# Antibody Fv replacements against an Alphaproteobacteria KTSC domain-containing protein

Target, a KTSC domain-containing protein: MPSTAISRIEYEPGTGTLDVRFQDSGRLYRYYDVPERVYAAFRKSVSKGRFFNDHIRDRYDFAHISADGPGRAAA

Starting Fv, with heavy (HC) and light (LC) chains each numbered sequentially: VH: EVQLQQSGTVLARPGASVKMSCKASGYTFTSRFLHWVKQRPGQGLEWIGTIFPGYGDTSYNQKFKGKAKLTAVTSASTAYMEVSSLTNEDSAVYYCTRREYGADYLMQYWGQGTSVTVSS VL: DVLMTQTPLSLPVSLGDQASISCRSSQSLLSSLGNNLLEWYLQKPGQSPKLLIYKGSNRASGVPDRFSGSGSGTDFTLKISRVEAEDLGVYYCFQLNKGRTFGGGTKLEIK

Backbone model:
């Protein structure tokens, strides 16, 4: 099973932007148009990885944000 | 092609209500916020509120709470705004608009606007 | 509520001039993600508003590089290095960090 351990989540209410950083890879993924109540549930969830897979991963547009700045959007 | 097609011009009397529409196409209507903006003739822009159609979640500028009501019919990919208790100050062009983000871009899509005239 | 103050209200220019428009907010526009949630729009007569700048300094797709946005926190500036006829209209700043508020507008017009 690929690791979905999440080291950090942050949310920008003004734009509905949710940043998810994965522990193993250190990669930062930015999800767009995420409703605030979805973020609130995510923040309170017992398993961040399971919540992400069930409710976030395939539901919202996203981009991978590289360490050198905004990179190309994931295809 | 993303398109937001708004309903036609409305002439209304004070005290009445108007319900205008914004039909969306070219994207997943239920999974994106849709915003509404007011512009009075010769004046600036005011943000009214937003709706997330998939959940029906809304958020309003405090000035418009009780004045504007945002709804959506997901099977028709159509958002609605109802403006109640009309006065001359409600005479305006009303826009619906949607944002599309990426890592290094932001695209916006605007409807053509719905003109509402309230005559005393 | 976040108040947005634009100056000047009217900016008469000659074609080819540099133009500078200021926008100040009553509260910081830096978001929890470190973005300046400040946008600039141009509205030409008879048209819907068009996005020029987002996140304080990023040009939207298709916007010529003569437009530049700068500033952070509470003070922001839109500059046009060489004004062209197609640039005339009303410019608005817009904050979306806490609620959403447009500035009052700046009319760019030929003197």
């Amino acid at each position: 099973m690929p690791s979905t351990a999440i080291s950090r989540i942050e949310y920008e209410p003004g734009t509905g932007t949710l940043d998810v950083r994965f522990q193993d890879s250190g990669r930062l993924y930015r999800y767009y148009d995420v409703p605030e109540r979805v973020y609130a549930a995510f923040r309170k969830s017992v398993s961040k990885g399971r919540f992400f897979n069930d409710h976030i991963r395939d539901r919202y547009d996203f981009a991978h944000i590289s360490a050198d700045g905004p990179g190309r959007a994931a295809a | 092609e993303v398109q937001l097609q708004q309903s036609g011009t409305v002439l209304a009397r004070p005290g009445a209500s108007v319900k205008m529409s914004c039909k969306a196409s070219g994207y997943t209507f239920t999974s994106r916020f849709l915003h509404w903006v007011k512009q009075r003739p010769g004046q600036g822009l005011e943000w009214i509120g937003t709706i997330f159609p998939g959940y029906g979640d809304t958020s309003y500028n405090q000035k418009f709470k009780g004045k504007a009501k945002l709804t959506a019919v997901t099977s028709a990919s159509t958002a609605y705004m109802e403006v109640s208790s009309l006065t001359n100050e409600d005479s305006a062009v009303y826009y619906c608009t949607r944002r599309e983000y990426g890592a290094d871009y932001l695209m916006q899509y605007w409807g053509q606007g719905t003109s509402v005239t309230v005559s005393s | 509520d976040v108040l947005m103050t634009q100056t000047p209200l009217s900016l008469p220019v000659s074609l080819g001039d540099q133009a500078s428009i200021s926008c100040r907010s009553s509260q910081s526009l830096l978001s929890s993600l470190g973005n300046n949630l400040l946008e600039w729009y141009l509205q030409k007569p008879g048209q819907s508003p068009k996005l020029l700048i987002y996140k304080g300094s990023n040009r939207a797709s298709g916007v010529p590089d003569r437009f530049s946005g700068s500033g952070s926190g509470t003070d922001f500036t839109l500059k046009i290095s060489r004004v062209e006829a197609e640039d005339l209209g009303v410019y608005y700043c817009f904050q979306l960090n806490k609620g959403r508020t447009f500035g009052g507008g700046t009319k760019l017009e030929i003197k």

All structures and binding outcomes here were computational predictions, and none was measured.

## CDR-L1, CDR-H3 and CDR-L2

The first candidate was LC S31->R in CDR-L1, where the serine hydrogen-bonded to and packed against target E12. Note that this was expected to weaken the complex greatly. The arginine reached the target Y11 backbone instead of E12, while LC S32 lost its own bond to Y11 and LC L33 lost target T17. Despite its suitable charge, arginine was probably too long for this snug site.

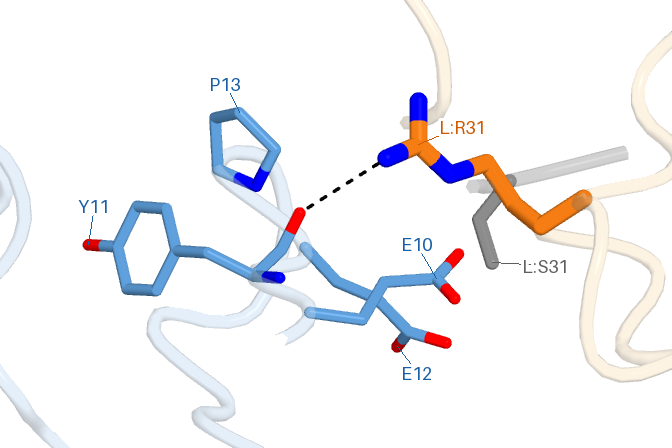
LC S31->R near target E10, Y11, E12 and P13, with the old side chain gray, the new one orange and target residues blue. Only one of the repeated predictions is pictured each time, with dashes for its possible hydrogen bonds; the discussion ignores those that don't recur across predictions.

Next came HC D104->F in CDR-H3, whose aspartate only grazed target P70 and G71. The replacement weakened predicted binding sharply. No reliable docked arrangement emerged, and such faint original contacts did not explain why.

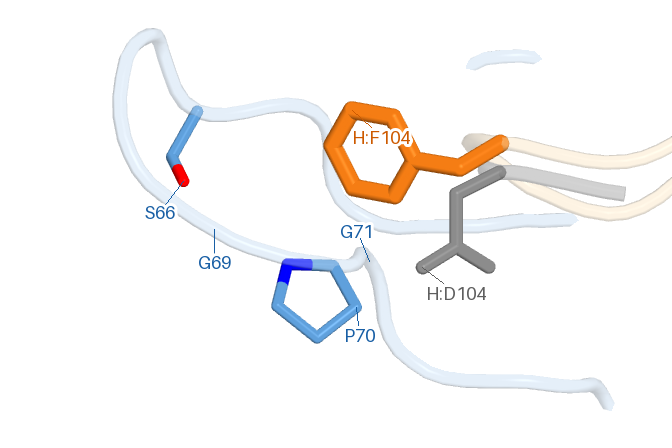
HC D104->F near target S66, G69, P70 and G71.

LC K55->L replaced a CDR-L2 lysine lying close to target R30. Per the model, it probably boosted affinity, and it became the template, the design on which later candidates were built. Leucine made no consistent target contact, and HC R32 and HC Y101 lost packing on target D33 and T15, respectively. The benefit likely came from removing repulsion between two positive charges.

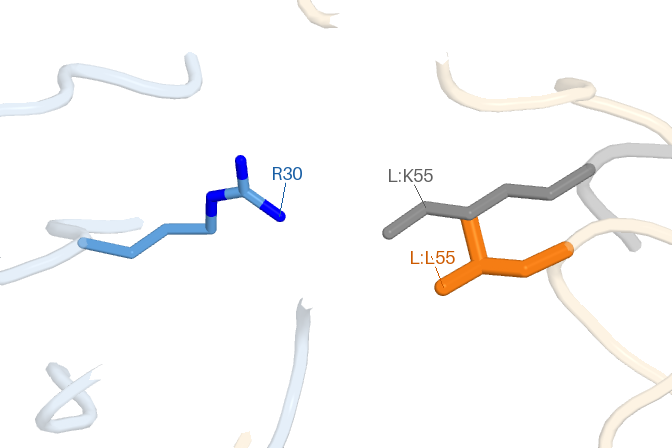
LC K55->L beside target R30.

## CDR-H1, CDR-H2 and CDR-L2

HC S31->R changed a CDR-H1 serine that brushed target D33, R59 and Y60. The complex was expected to stay about as strong, so the template stood. Arginine hydrogen-bonded to the backbone of target D58 and R59 and packed against R59. Nearby residues gained packing, but HC F52 lost target Y60, so gains and losses may have cancelled.

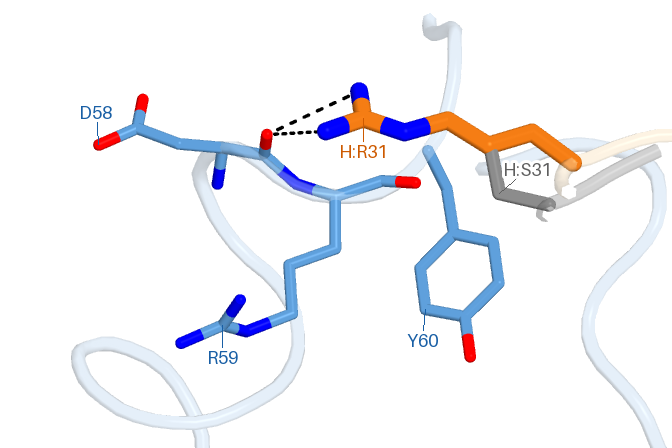
HC S31->R near target D58, R59 and Y60.

In CDR-H2, HC Y55->F removed the hydroxyl from a ring resting on target P35, R37 and V38. This improved predicted binding and was carried into the template. Phenylalanine kept the same partners. The contacts alone did not explain the gain, but a largely nonpolar patch plausibly preferred a ring with no hydroxyl to desolvate.

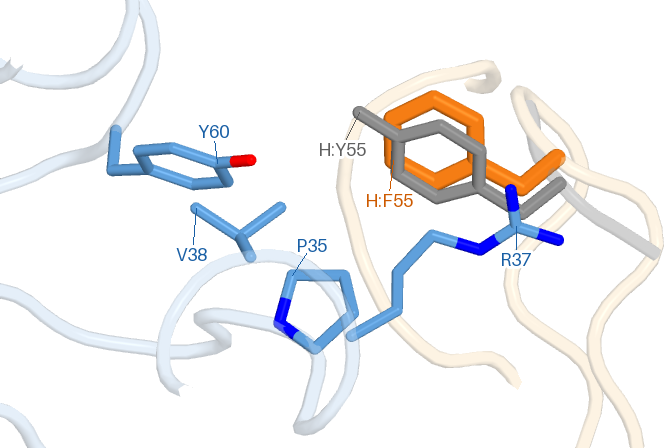
HC Y55->F with target P35, R37, V38 and Y60.

LC G56->A added a methyl group to a CDR-L2 position with no lasting target contact. Per the model, affinity probably did not change appreciably, and glycine stayed. Alanine did not engage the target either.

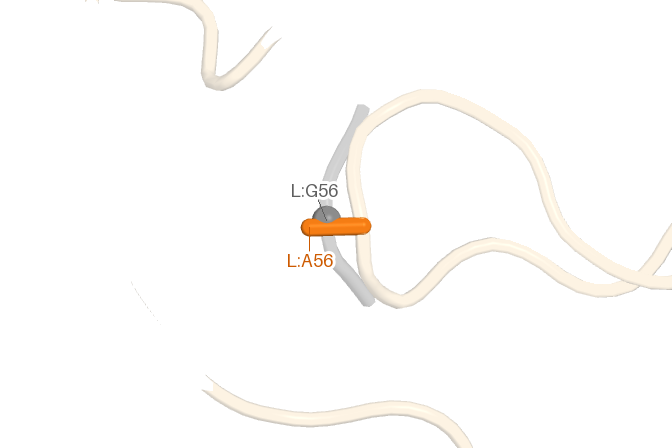
LC G56->A, with no target residue near enough to draw.

## The surface around target T15, Y32 and D33

One candidate combined HC R32->I, HC Y101->F and LC L37->F. In the template, HC R32 formed a salt bridge with target D61, HC Y101 in CDR-H3 packed against target Y32, and LC L37 in CDR-L1 lay against target E12 and T15. The combination was expected to weaken the complex severely and was dropped. The model could not place it with confidence. Losing the salt bridge or crowding the LC contact could have mattered, but this candidate could not separate the causes.

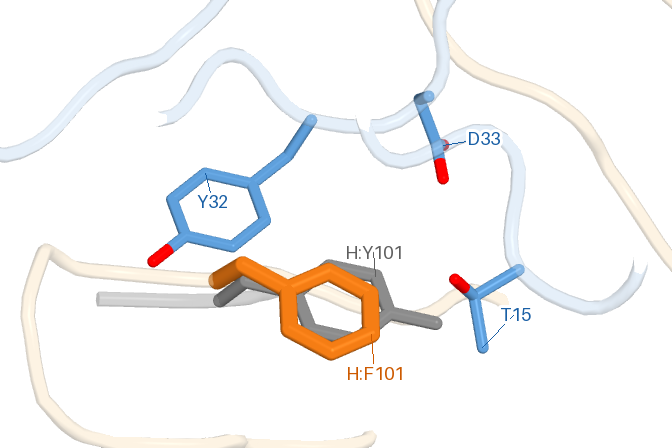
HC Y101->F laid onto the template's pose, near target T15, Y32 and D33.

HC F33->N replaced a CDR-H1 ring that packed against target D33 and P35, at a position whose backbone also hydrogen-bonded to D33. It weakened predicted binding and was set aside. Asparagine added a hydrogen bond to target D33 but lost P35, and the pose shifted. HC R32 and HC F52 picked up other contacts, while HC F52 and HC F55 both left P35, and the latter also left target R37. An aromatic ring here probably held that nonpolar cluster together.

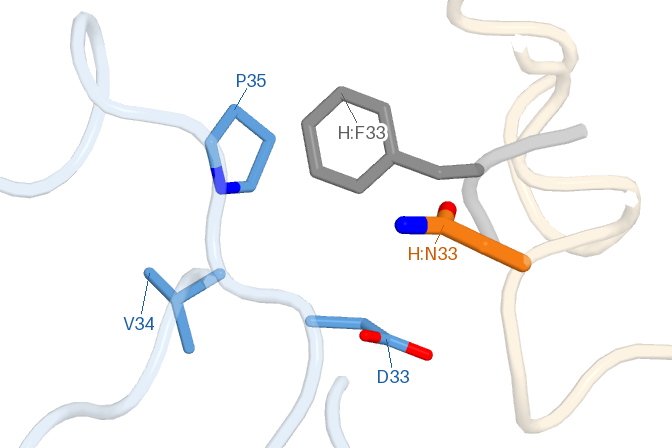
HC F33->N with target D33, V34 and P35.

LC L37->V shortened the side chain lying against target E12 and T15. Per the model, it probably lowered affinity a great deal, so leucine stayed. Valine kept E12 but no longer reached T15. Elsewhere, HC R32 gained target D33 and HC F52 lost target Y60. The site seemed to depend on leucine's particular reach and shape.

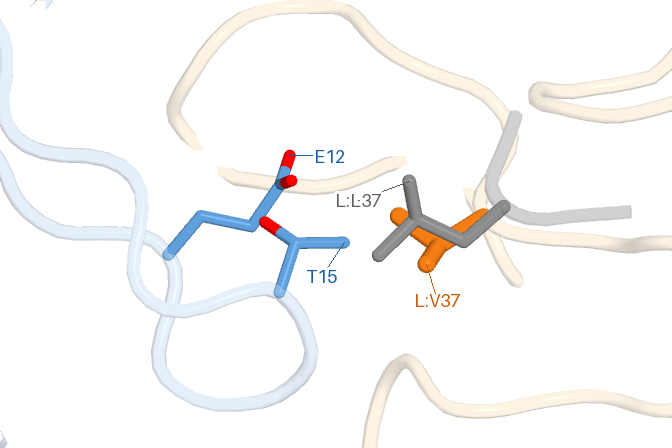
LC L37->V with target E12 and T15.

HC R32->K, HC Y101->Q and LC R100->F came together. The old residues supplied, respectively, the salt bridge to target D61, packing on target Y32, and a CDR-L3 hydrogen bond to the target G14 backbone. The complex was expected to remain about the same, and none was adopted. Lysine kept the bridge and touched target D33, glutamine still packed on Y32, and phenylalanine rested against G14. The HC A103 backbone also bonded to Y32. Each replacement kept its partner, which may explain the tolerance, though opposing effects could have been hidden.

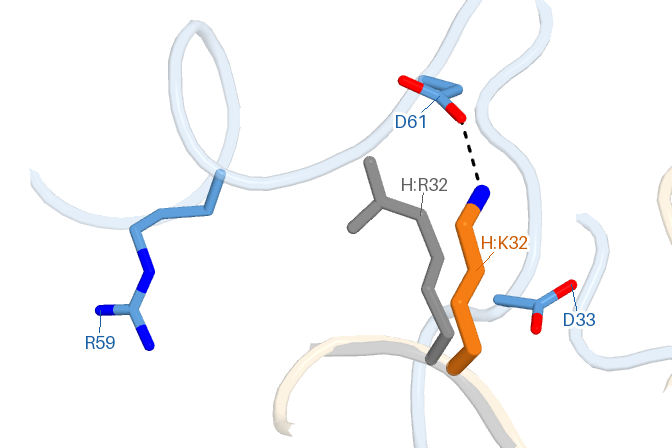
HC R32->K with target D33, R59 and D61.

## The loop at target G14 and T15, and the helix at R37

LC L96->V trimmed a CDR-L3 leucine that packed against target T15. It had essentially no effect on predicted binding and was not kept. Valine only skimmed target G14 and T15, suggesting that this packing contributed little.

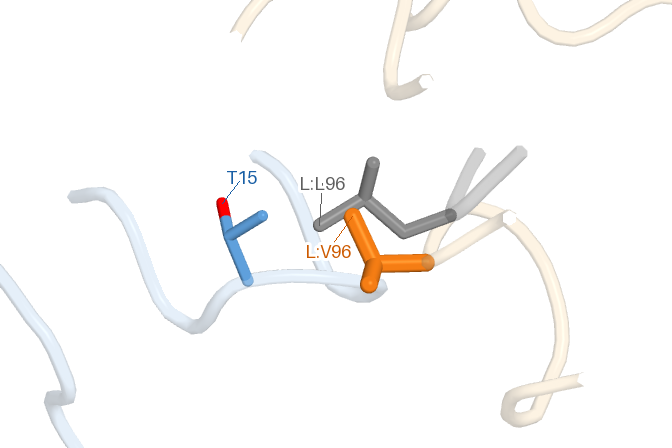
LC L96->V beside target T15.

HC D57->A replaced the CDR-H2 aspartate that formed a salt bridge with target R37. Per the model, it probably lowered affinity, so aspartate remained. Alanine hardly reached R37 and could not pair with its charge, which likely accounted for the loss.

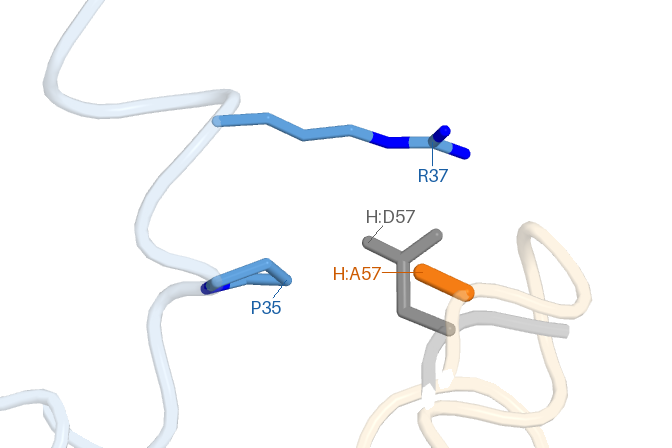
HC D57->A near target P35 and R37.

LC L37->F was then tried alone, again replacing the leucine against target E12 and T15. It was expected to weaken the complex drastically and was discarded. No dependable pose was found, perhaps because the ring was too bulky for a site that also disfavored the smaller valine. This replacement would have been enough to sink the earlier triple containing it, leaving the effects of isoleucine at HC 32 and phenylalanine at HC 101 unknown.

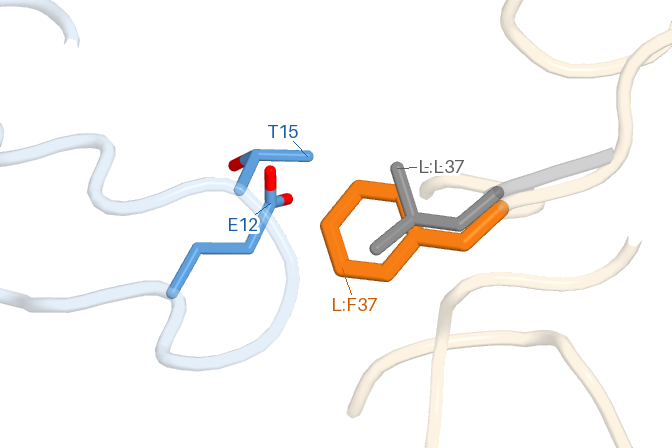
LC L37->F laid onto the template's pose, near target E12 and T15.

LC N97->T altered a CDR-L3 asparagine in marginal contact with target G14. Predicted binding was about unchanged, and the template stood. Threonine was just as peripheral, so the target probably had little preference between them.

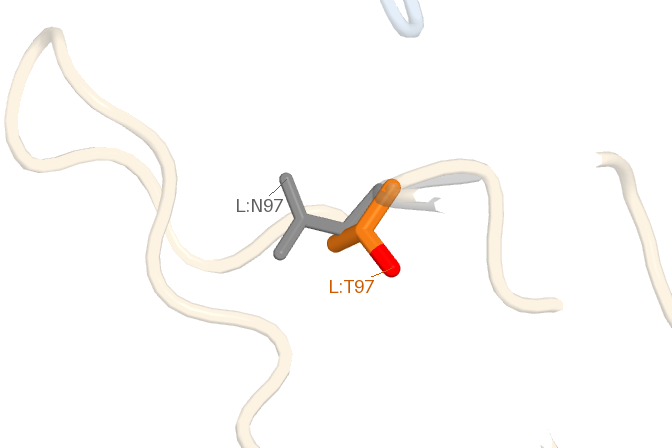
LC N97->T, with no target residue within drawing range.

## CDR-H3 and the flanking loops

The next candidate joined HC F33->Y, HC G102->S and HC A103->S. HC F33 packed on target D33 and P35, with a backbone bond to D33. In CDR-H3, HC G102 grazed target Y32 and A63, and HC A103 grazed A63. Per the model, the trio probably boosted affinity, and it became the template. Tyrosine kept the packing but not the backbone bond, and both serines lightly touched target F62, A63 and A73. HC Y101 gained packing and a backbone hydrogen bond with target D61. CDR-H3 may have settled into a better position, but no single replacement could be credited.

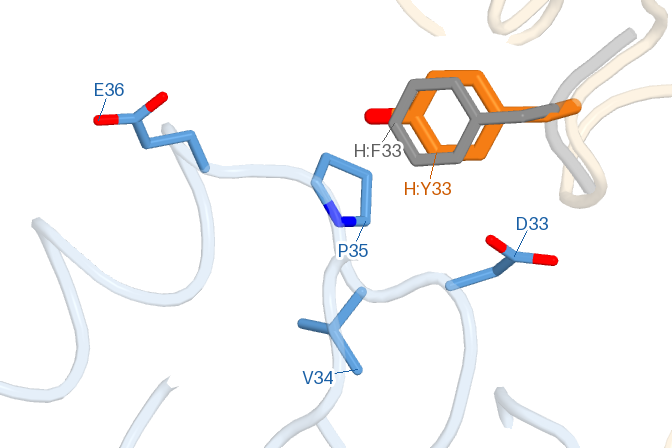
HC F33->Y with target D33, V34, P35 and E36.

HC Y101->R, HC S103->N and LC L33->S were also combined. HC Y101 engaged target Y32 and D61, HC S103 brushed target F62, A63, A73 and A74, and LC L33 in CDR-L1 packed across target E10, E12, T17 and D19. This set was expected to weaken the complex greatly and was not kept. Arginine retained Y32 and the backbone bond to D61, and asparagine packed on A63 and bonded to the target H64 backbone. Serine offered only a hydrogen bond to E12. The pose shifted, and LC S32 and LC N35 lost their bonds to target Y11 and E12. Losing the leucine's broad packing was a plausible cause, though it was never isolated.

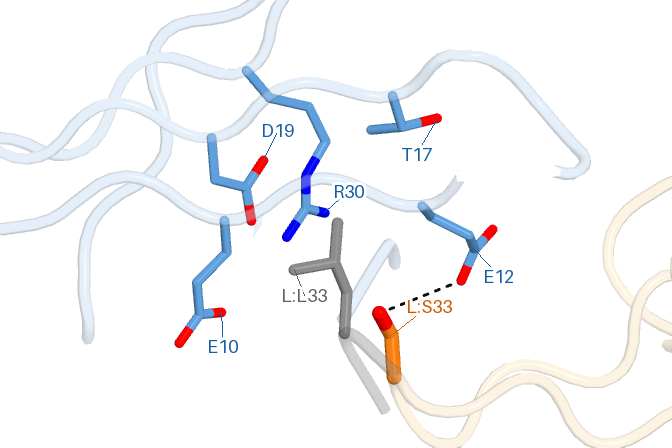
LC L33->S near target E10, E12, T17, D19 and R30.

## The whole interface

The best design carried LC K55->L, HC Y55->F, HC F33->Y, HC G102->S and HC A103->S. It was predicted to bind far better than the start, with a confidently modelled interface.

Its sequence: VH: EVQLQQSGTVLARPGASVKMSCKASGYTFTSRYLHWVKQRPGQGLEWIGTIFPGFGDTSYNQKFKGKAKLTAVTSASTAYMEVSSLTNEDSAVYYCTRREYSSDYLMQYWGQGTSVTVSS VL: DVLMTQTPLSLPVSLGDQASISCRSSQSLLSSLGNNLLEWYLQKPGQSPKLLIYLGSNRASGVPDRFSGSGSGTDFTLKISRVEAEDLGVYYCFQLNKGRTFGGGTKLEIK

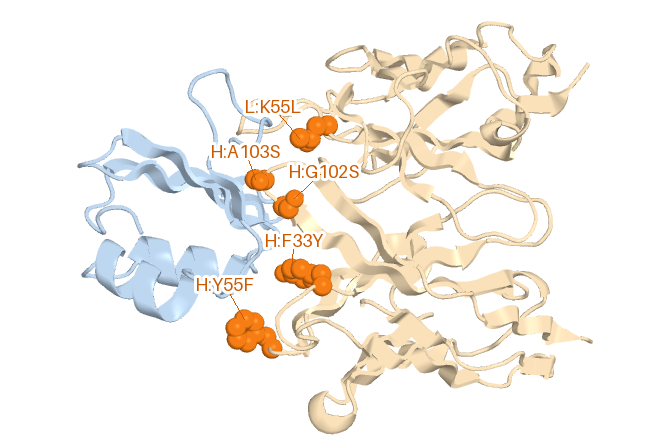
The final complex, with the target pale blue, the binder pale orange and side chains that differ from the start as orange spheres.

Around target E12 and T15, the predictions favored a closely fitted CDR-L1: small, polar LC S31 and leucine at LC 37. LC L33 supplied broad packing, with hydrogen bonds from LC S32 and LC N35. Around target P35, they favored aromatic rings at HC 33 and HC 55, alongside HC F52, with phenylalanine preferred to tyrosine at HC 55.

Charges were best matched to the target: acidic HC D57 opposite R37, and a neutral residue at LC 55 near R30. A basic residue at HC 32 paired with target D61, which HC Y101 also engaged along with target Y32. HC S31, LC G56, LC L96 and LC N97 tolerated the replacements tried.

The predictions argued against arginine at LC 31, valine or phenylalanine at LC 37, asparagine at HC 33, phenylalanine at HC 104, and losing the salt bridge to target R37.